Reading a nanobody interface through its mutants

The target is a bacterial polymerase beta nucleotidyltransferase domain-containing protein.

Target sequence: MPFGLSETTVRTIHTIFQQHPAIDQVIIYGSRAKGNYKQGSDIDLTLIGDALTHDDLLQIMHEINESSIPYLVDLSIFHDISDPAVREHIQRRGCVFYQKIT

Starting nanobody (VHH) binder, numbered sequentially along the chain: EVQLLESGGGEVQPGGSLRLSCAASGFSVRTYPMSWYRQAPGKQREWVSIIHVLGYTDYAESVKGRFTISRDNAKNTLYLQMSSLRAEDTAVYYCARGREGTSYVENPEDYAYWGQGTLVTVKP

Co-folded model of the target and the binder:
């Protein structure tokens, strides 16, 4: 089970992302990417895509919150992250969670 | 099936340059962390360089400023440009792909796939 997540959880989130063509990739980071997560750990995700807007982020967050997955998802747009330590962590330790199919 | 095939090794004089290639098949090089490792005779396999999924690179201290890792996503190929080569760079060089579902690639066990290796010999 990648990142300690069931196939159903991953597929549910992927289905949401597939509806948003501005997403090029979604990167998972934090404890689930490091492998030191606990059973209830958050899913830390950042969206990659040059055309992504804050409206896209809010809509995607809404869809995830309506999806009934049993996890808190922390969602951001990578190009909007200003903290250098967070950016470096994602760059060094992030894994691809979703890749746009073309 | 996943395959990694290194090439570009050979004999070179001290101070010389070589470019190693790692042709990947069965996956896209942009989706996994990928590294170069090397193993000198009688020594343990040693990490050389990594390129992360977002393109961020890092290097072992012993090769910083002399080696450059890169990838060509269109050719699905990883590269190691080596310059200012020294006798201690003599080794078999391997490329490696990280495991699915983990970003922590600190040990050789964190890599799921390895190439056969290509020999670099820096003449004394």
């Amino acid at each position: 089970m990648p990142f300690g997540l069931s196939e159903t959880t991953v597929r549910t989130i992927h289905t949401i992302f597939q509806q948003h063509p501005a997403i090029d990739q979604v990167i998972i980071y934090g404890s689930r990417a490091k492998g030191n997560y606990k059973q209830g750990s958050d899913i830390d995700l950042t969206l990659i895509g040059d055309a992504l807007t804050h409206d896209d982020l809010l809509q995607i967050m809404h869809e995830i919150n309506e999806s009934s997955i049993p996890y808190l998802v922390d969602l951001s747009i990578f190009h909007d992250i200003s903290d250098p330590a967070v950016r470096e962590h994602i760059q060094r330790r992030g894994c691809v969670f979703y890749q746009k199919i073309t | 099936e996943v395959q990694l095939l290194e090439s570009g090794g050979g004999e070179v004089q001290p101070g010389g340059s070589l470019r190693l290639s790692c042709a990947a098949s069965g996956f896209s090089v942009r989706t996994y962390p990928m590294s170069w490792y090397r193993q000198a005779p009688g020594k343990q396999r040693e990490w050389v360089s990594i390129i992360h999924v977002l393109g961020y690179t890092d290097y072992a201290e012993s090769v910083k400023g002399r080696f450059t890792i890169s990838r060509d996503n269109a050719k699905n190929t990883l590269y190691l440009q080596m310059s200012s080569l020294r006798a201690e760079d003599t080794a078999v060089y391997y490329c490696a792909r990280g495991r699915e579902g983990t970003s922590y690639v600190e040990n050789p066990e964190d890599y799921a796939y390895w190439g056969q290796g290509t020999l670099v010999t820096v003449k004394p």

All structures and binding effects here come from computation rather than measurement.

Problem: What happens to binding if we go with Ser103Trp in the binder's CDR3?

Solution: It is predicted to get weaker, so the starting design remains the current lead. Ser103 lies against target Ala33 and Arg93 and hydrogen bonds to the backbone of each. With tryptophan, the binder cannot be placed reliably, which suggests that this spot has too little room for a large ring.

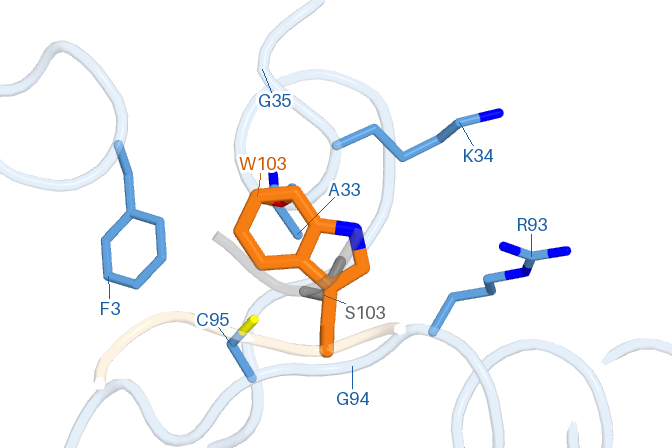
Ser103Trp near target Ala33, Lys34 and Arg93, with the old side chain in gray, the new one in orange and target residues in blue. These views use one predicted model apiece and draw its polar contacts as dashes; the text goes by what most predictions agree on, which may be fewer bonds.

Problem: Which direction does binding move with Ser103Leu at the same position?

Solution: Downward, by prediction. The serine's contacts with target Ala33 and Arg93 again give way to an uncertain binding arrangement. Leucine is smaller than tryptophan, but it may still be too bulky where the two backbones meet.

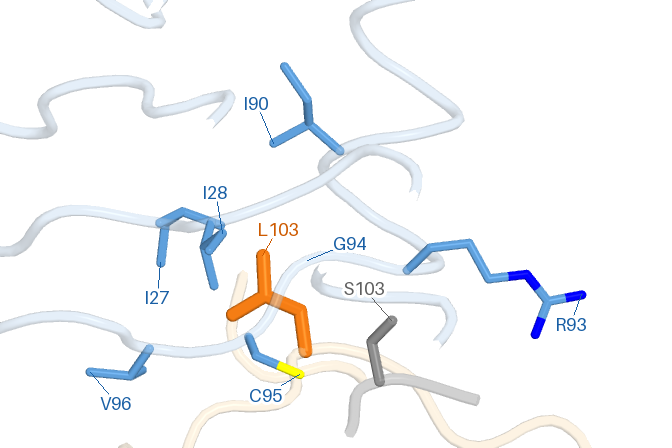
Ser103Leu laid onto the earlier design's pose, with target Ile90, Arg93, Gly94 and Cys95.

Problem: Could you say whether Ser103Gly is a favourable change for binding the target?

Solution: Yes, it is predicted to be highly favourable, and this mutant becomes the current lead. Glycine keeps only the backbone-to-backbone hydrogen bond with target Ala33, while binder Tyr104 gains contact with that alanine. Removing the side chain probably lets the loop settle more comfortably, which also fits the results for leucine and tryptophan.

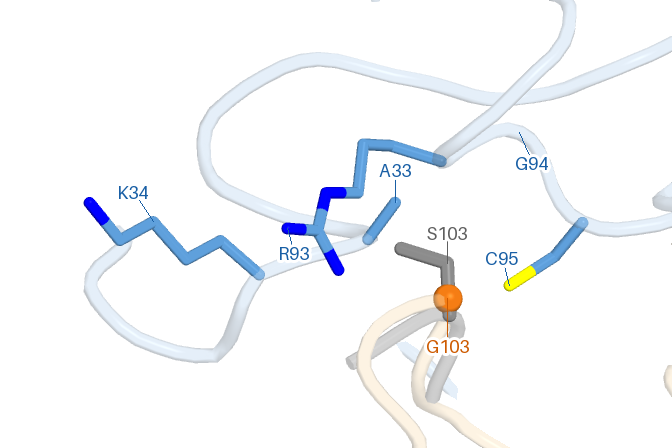
Ser103Gly with target Ala33, Lys34 and Arg93.

Problem: Suppose the budget covers only mutants that improve binding. Does Leu54Phe in CDR2 qualify?

Solution: It doesn't; predicted binding falls sharply. Leu54 nestles among target Ile27, Ile48, Phe78, Ile90 and Gln91, a largely hydrophobic pocket, whereas the mutant has no dependable placement. Phenylalanine is hydrophobic too, so its larger, flat ring is the likely difficulty.

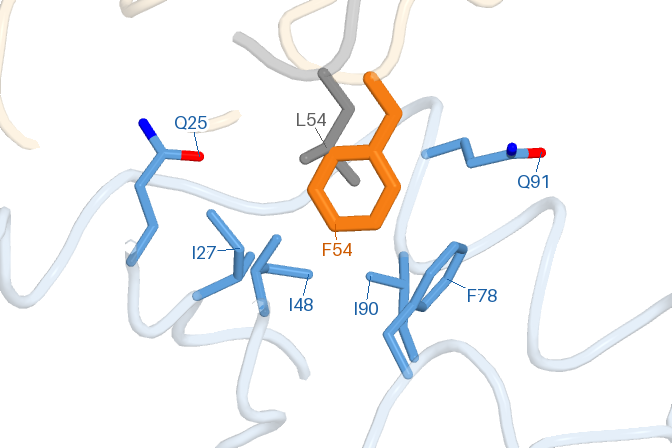
Leu54Phe with target Ile27, Ile48, Phe78 and Ile90.

Problem: What happens to binding with Thr102Ser in CDR3?

Solution: Very little; it is computed to be roughly unchanged, and the current lead keeps threonine. Thr102 hydrogen bonds to the backbone of target Ala33, while serine only grazes target Phe3, Ala33, Lys34 and Cys95. That hydrogen bond therefore seems dispensable when the replacement is small and polar.

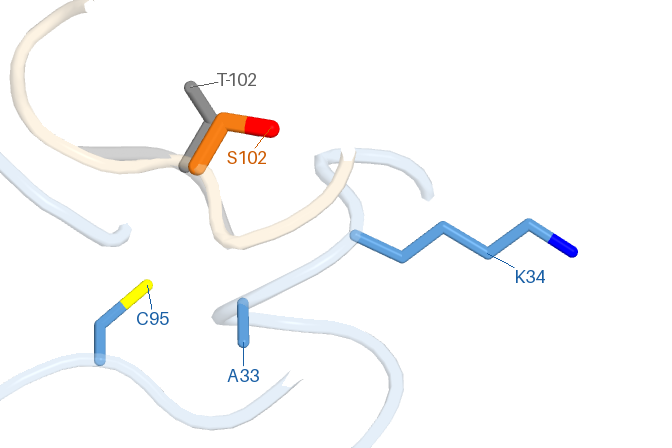
Thr102Ser with target Ala33, Lys34 and Cys95.

Problem: Which way does binding move with His52Asn in CDR2?

Solution: Steeply downward, in the prediction. His52 rests against target Arg92 and hydrogen bonds to its backbone, but with asparagine no trustworthy complex emerges. Asparagine can form hydrogen bonds, yet it may lack the reach and flat surface of the histidine ring.

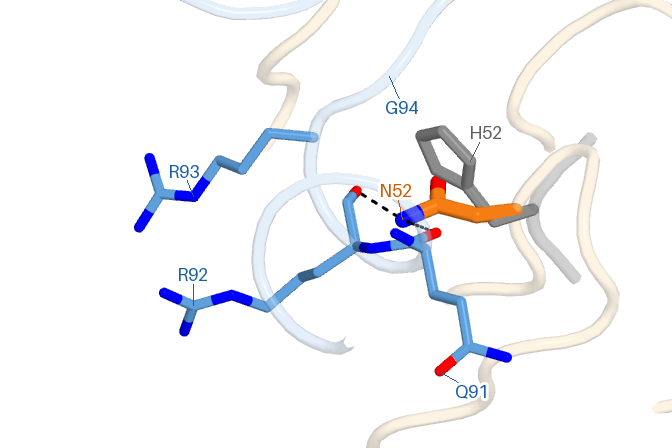
His52Asn with target Gln91, Arg92 and Arg93.

Problem: Is Arg30Phe in CDR1 a favourable substitution?

Solution: No, it is predicted to be unfavourable. Arg30 forms a salt bridge with target Asp24 and lies along target Gln25 and Gln99. Phenylalanine makes only faint contact with target Gln25 and Val96. An uncharged ring cannot replace the ion pair and appears poorly matched to this polar patch.

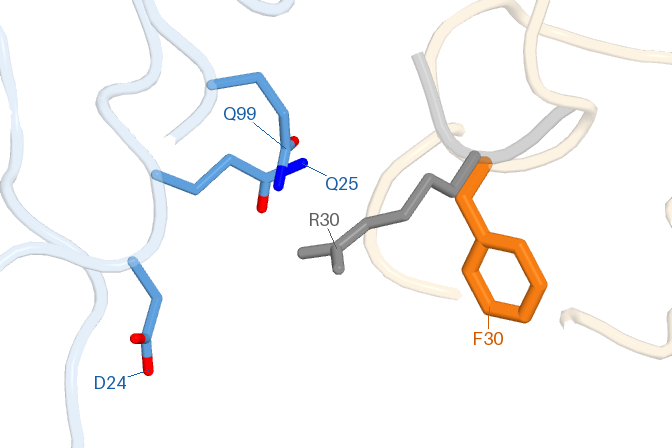
Arg30Phe with target Asp24, Gln25 and Gln99.

Problem: If only improvements are worth making, does Leu54Ala in CDR2 qualify?

Solution: It doesn't; modelled binding drops a long way. Alanine's methyl group is too short to reproduce leucine's contacts in the target pocket around Ile27, Ile48 and Phe78, and the binder's position becomes uncertain. Together with the phenylalanine mutant, this suggests a pocket that must be filled by a side chain of suitable size and shape.

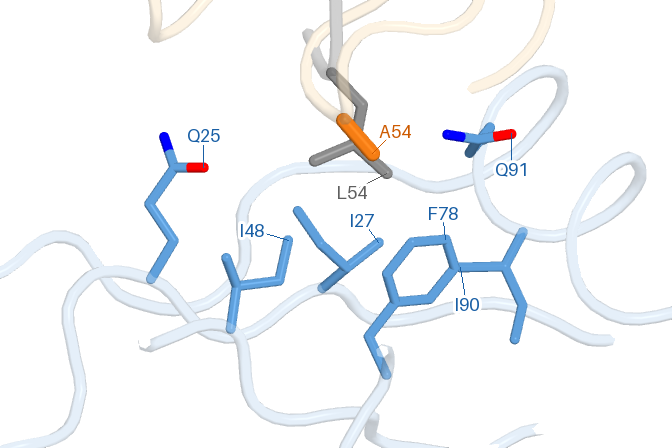
Leu54Ala with target Ile27, Ile48, Phe78 and Gln91.

Problem: What happens to binding if we choose His52Gln in CDR2?

Solution: It is expected to weaken. Glutamine preserves both the contact with target Arg92 and the hydrogen bond to its backbone, but binder Asp58 loses its salt bridge to that arginine. Histidine may help hold the arginine where the aspartate can reach it. A substitution can keep its own contacts and still disturb a neighbour's.

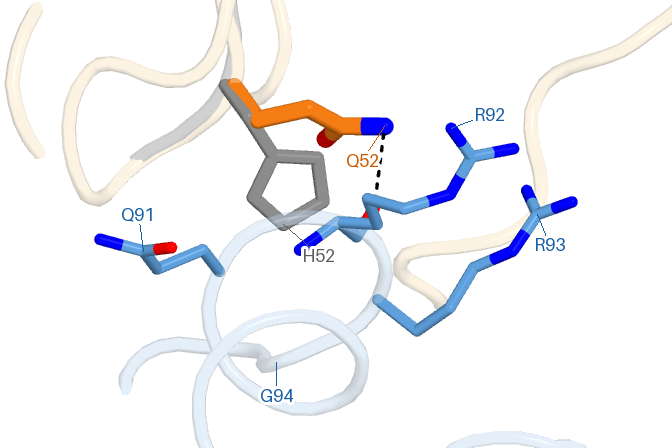
His52Gln with target Gln91, Arg92 and Arg93.

Problem: In which direction does Thr102Ile in CDR3 move binding?

Solution: Downward, as computed. The hydrogen bond to target Ala33 disappears, leaving isoleucine in light contact with target Phe3, Ala33, Lys34 and Cys95, although binder His52 gains contact with target Gln91. Serine loses the same bond at no clear cost, so extra bulk or lost polarity is the likelier cause.

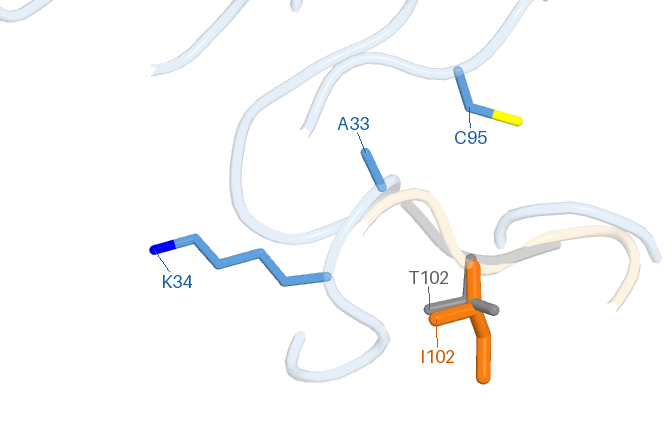
Thr102Ile with target Ala33, Lys34 and Cys95.

Problem: Would you call Thr102Phe, at the same position, a favourable change?

Solution: No, the prediction is strongly unfavourable. Phenylalanine gives up the hydrogen bond to target Ala33 and merely brushes target Cys95, while binder Tyr104 also loses contact with the alanine. The penalty grows from serine to isoleucine to phenylalanine, suggesting that larger hydrophobic groups here unseat the loop.

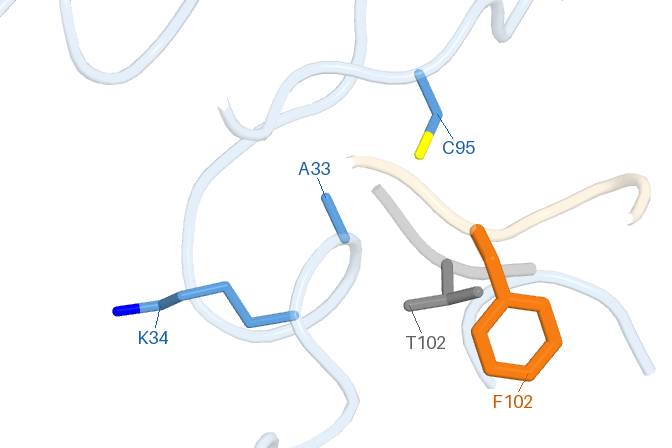
Thr102Phe with target Ala33, Lys34 and Cys95.

Problem: We can pay only for mutants that improve binding. Does Gly101Tyr in CDR3 qualify?

Solution: It qualifies; predicted binding goes up, and Tyr101 joins Gly103 in the current lead. Gly101 hardly reaches target Phe3, Arg32 and Ala33, whereas tyrosine sits against Pro2 and Phe3 in the target's N-terminal loop. Aromatic rings pair well with both proline and phenylalanine, so the gain plausibly comes from covering this nonpolar surface.

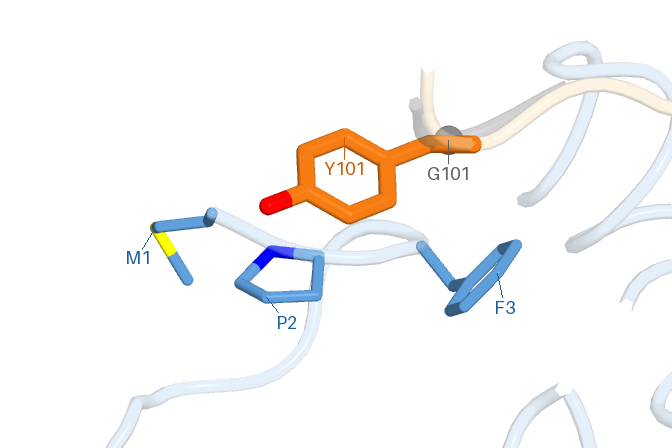
Gly101Tyr with target Met1, Pro2 and Phe3.

Problem: What becomes of binding if we go with Tyr56Val in CDR2?

Solution: It is predicted to improve, and Val56 is carried into the current lead. Tyrosine contacts target Gln91, while valine contacts both Gln91 and Arg92, though binder Leu54 loses touch with target Ile90. The compact, branched side chain may fit better against the hydrocarbon portions of these long side chains on the target helix.

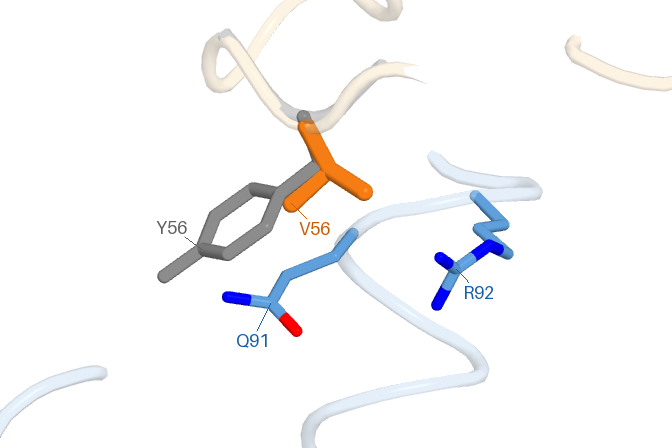
Tyr56Val with target Gln91 and Arg92.

Problem: Which direction does binding take with Tyr104Asp in CDR3?

Solution: Far downward, by prediction. Tyr104 lies against target Ala33, Lys34 and Arg93, but aspartate makes no lasting contact, despite the positive charges on that patch. Binder Glu106 also loses its salt bridge to target Arg93. Binder Thr102 picks up hydrogen bonds to the backbones of target Ala33 and Arg93, which suggests a rearranged loop whose new contacts do not repay the losses.

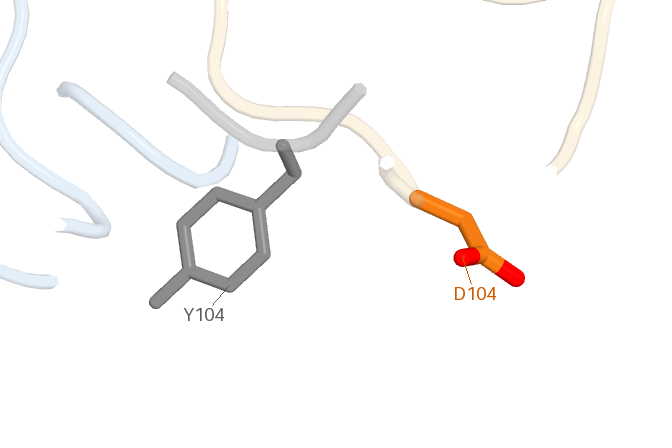
Tyr104Asp with the old binder laid onto the new pose and no target residue near enough to be drawn.

Problem: Could you say whether Tyr104Ile, at the same position, is favourable?

Solution: It is predicted to be neutral, so tyrosine stays. Isoleucine only skims target Lys34 and Arg93, and target Arg92 loses its hydrogen bond with binder His52 and its contact with binder Val56. The contacts do not explain why these losses cost so little. The comparison with aspartate hints that a sizeable uncharged side chain matters more than a ring.

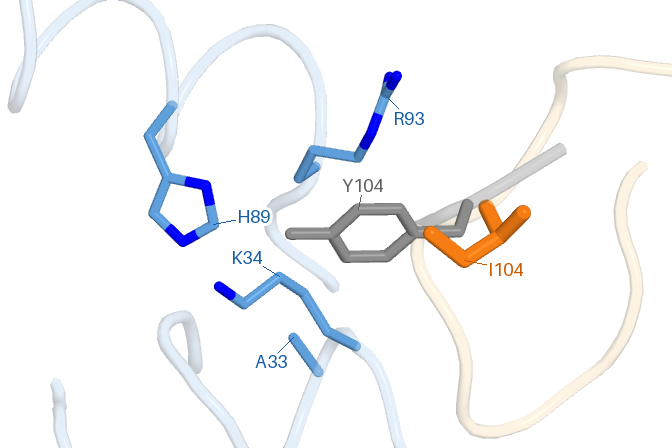
Tyr104Ile with target Ala33, Lys34, His89 and Arg93.

Problem: With funds for improvements alone, does His52Arg in CDR2 make the cut?

Solution: It doesn't; computed binding goes down. Arginine retains histidine's contact and hydrogen bond with target Arg92, and binder Leu54 regains target Ile90. However, the substitution puts a positive charge close to target Arg92 and Arg93, and repulsion probably outweighs what is kept.

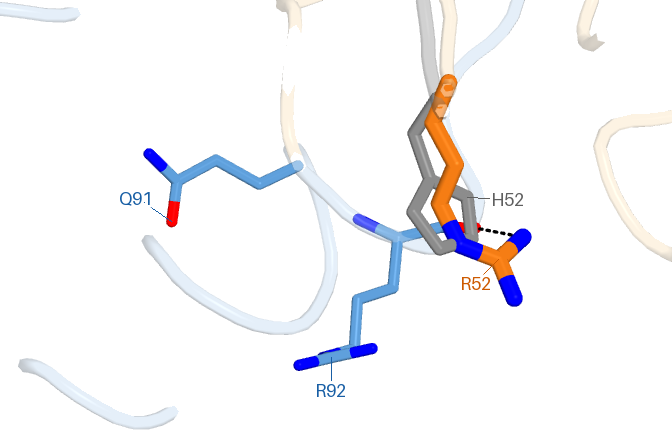
His52Arg with target Gln91 and Arg92.

Problem: What happens to binding with Val53Thr in CDR2?

Solution: It gets weaker in the prediction. Val53 presses against Val96 on a target strand, while threonine makes only glancing contact with target Gly94 and Val96. Binder Leu54 recovers target Ile90, apparently without making up the difference. Threonine is shaped much like valine, so placing a hydroxyl at a hydrophobic contact is the likely cost.

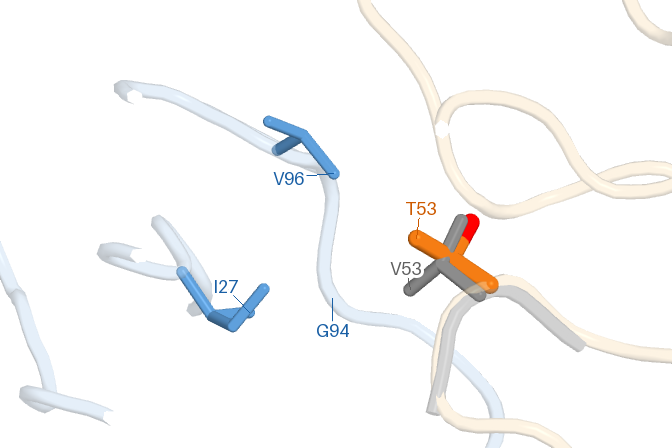
Val53Thr with target Ile27, Gly94 and Val96.

Problem: Which way does Thr31Ile in CDR1 move binding?

Solution: Nowhere much; predicted binding stays about flat, and the current lead keeps threonine. Both side chains rest on target Val96, and isoleucine finds no additional partner. Threonine seems to supply enough nonpolar surface for this contact already.

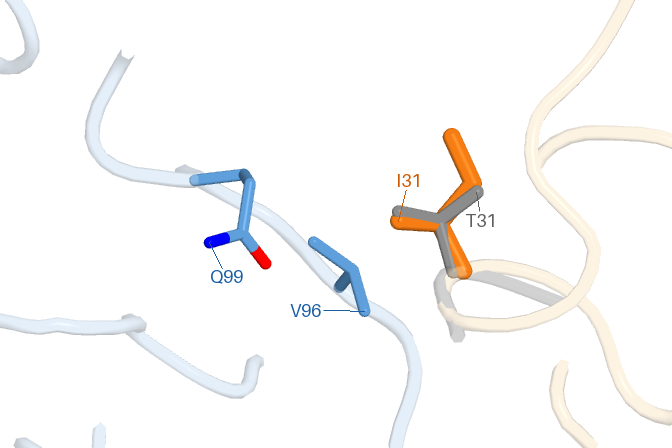
Thr31Ile with target Val96 and Gln99.

Problem: Is Asp58Gln in CDR2 a favourable change for binding the target?

Solution: No, it is modelled as very unfavourable. The salt bridge with target Arg92 shrinks to a marginal contact. Binder Val56 also parts from that arginine, and binder Tyr104 from target Ala33. Glutamine is polar but neutral, so the negative charge probably anchors the arginine and steadies the wider interface.

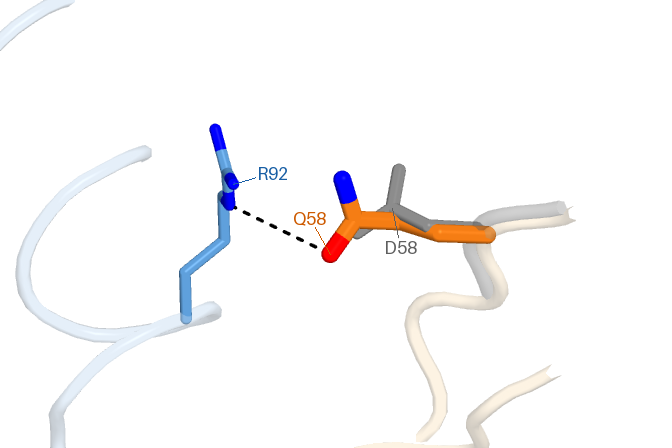
Asp58Gln with target Arg92.

The best design overall combines Ser103Gly, Gly101Tyr and Tyr56Val, and it is predicted to bind far better than the start, with a confidently modelled interface.

Final binder sequence: EVQLLESGGGEVQPGGSLRLSCAASGFSVRTYPMSWYRQAPGKQREWVSIIHVLGVTDYAESVKGRFTISRDNAKNTLYLQMSSLRAEDTAVYYCARGREYTGYVENPEDYAYWGQGTLVTVKP

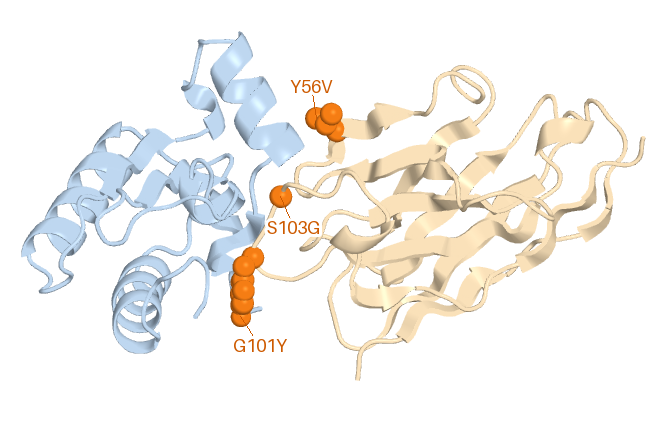
The whole final complex, with the target in pale blue, the binder in pale orange and the side chains that differ from the start as orange spheres.

Against this target, the predictions favour a CDR2 that pairs a close hydrophobic fit with complementary charge. Binder Leu54 fills the pocket lined by target Ile27, Ile48 and Phe78, and binder Val53 covers target Val96. Around target Arg92, the preferred binder residues are histidine at 52, a compact valine at 56 and a negatively charged aspartate at 58. In CDR1, Arg30 supplies the positive partner for target Asp24, while position 31 accepts threonine or isoleucine.

In CDR3, the predictions favour tyrosine at 101 against target Pro2 and Phe3, a small polar residue at 102, and glycine at 103, where the backbone meets target Ala33. Binder position 104 takes tyrosine or isoleucine, and binder Glu106 pairs with target Arg93, although no mutant tests it directly.

The binder changes to avoid, by the same predictions, are bulk at 102 or 103, a much smaller or an aromatic residue at 54, a hydroxyl at 53, an amide or arginine at 52, aspartate at 104, and loss of the charge at 30 or 58.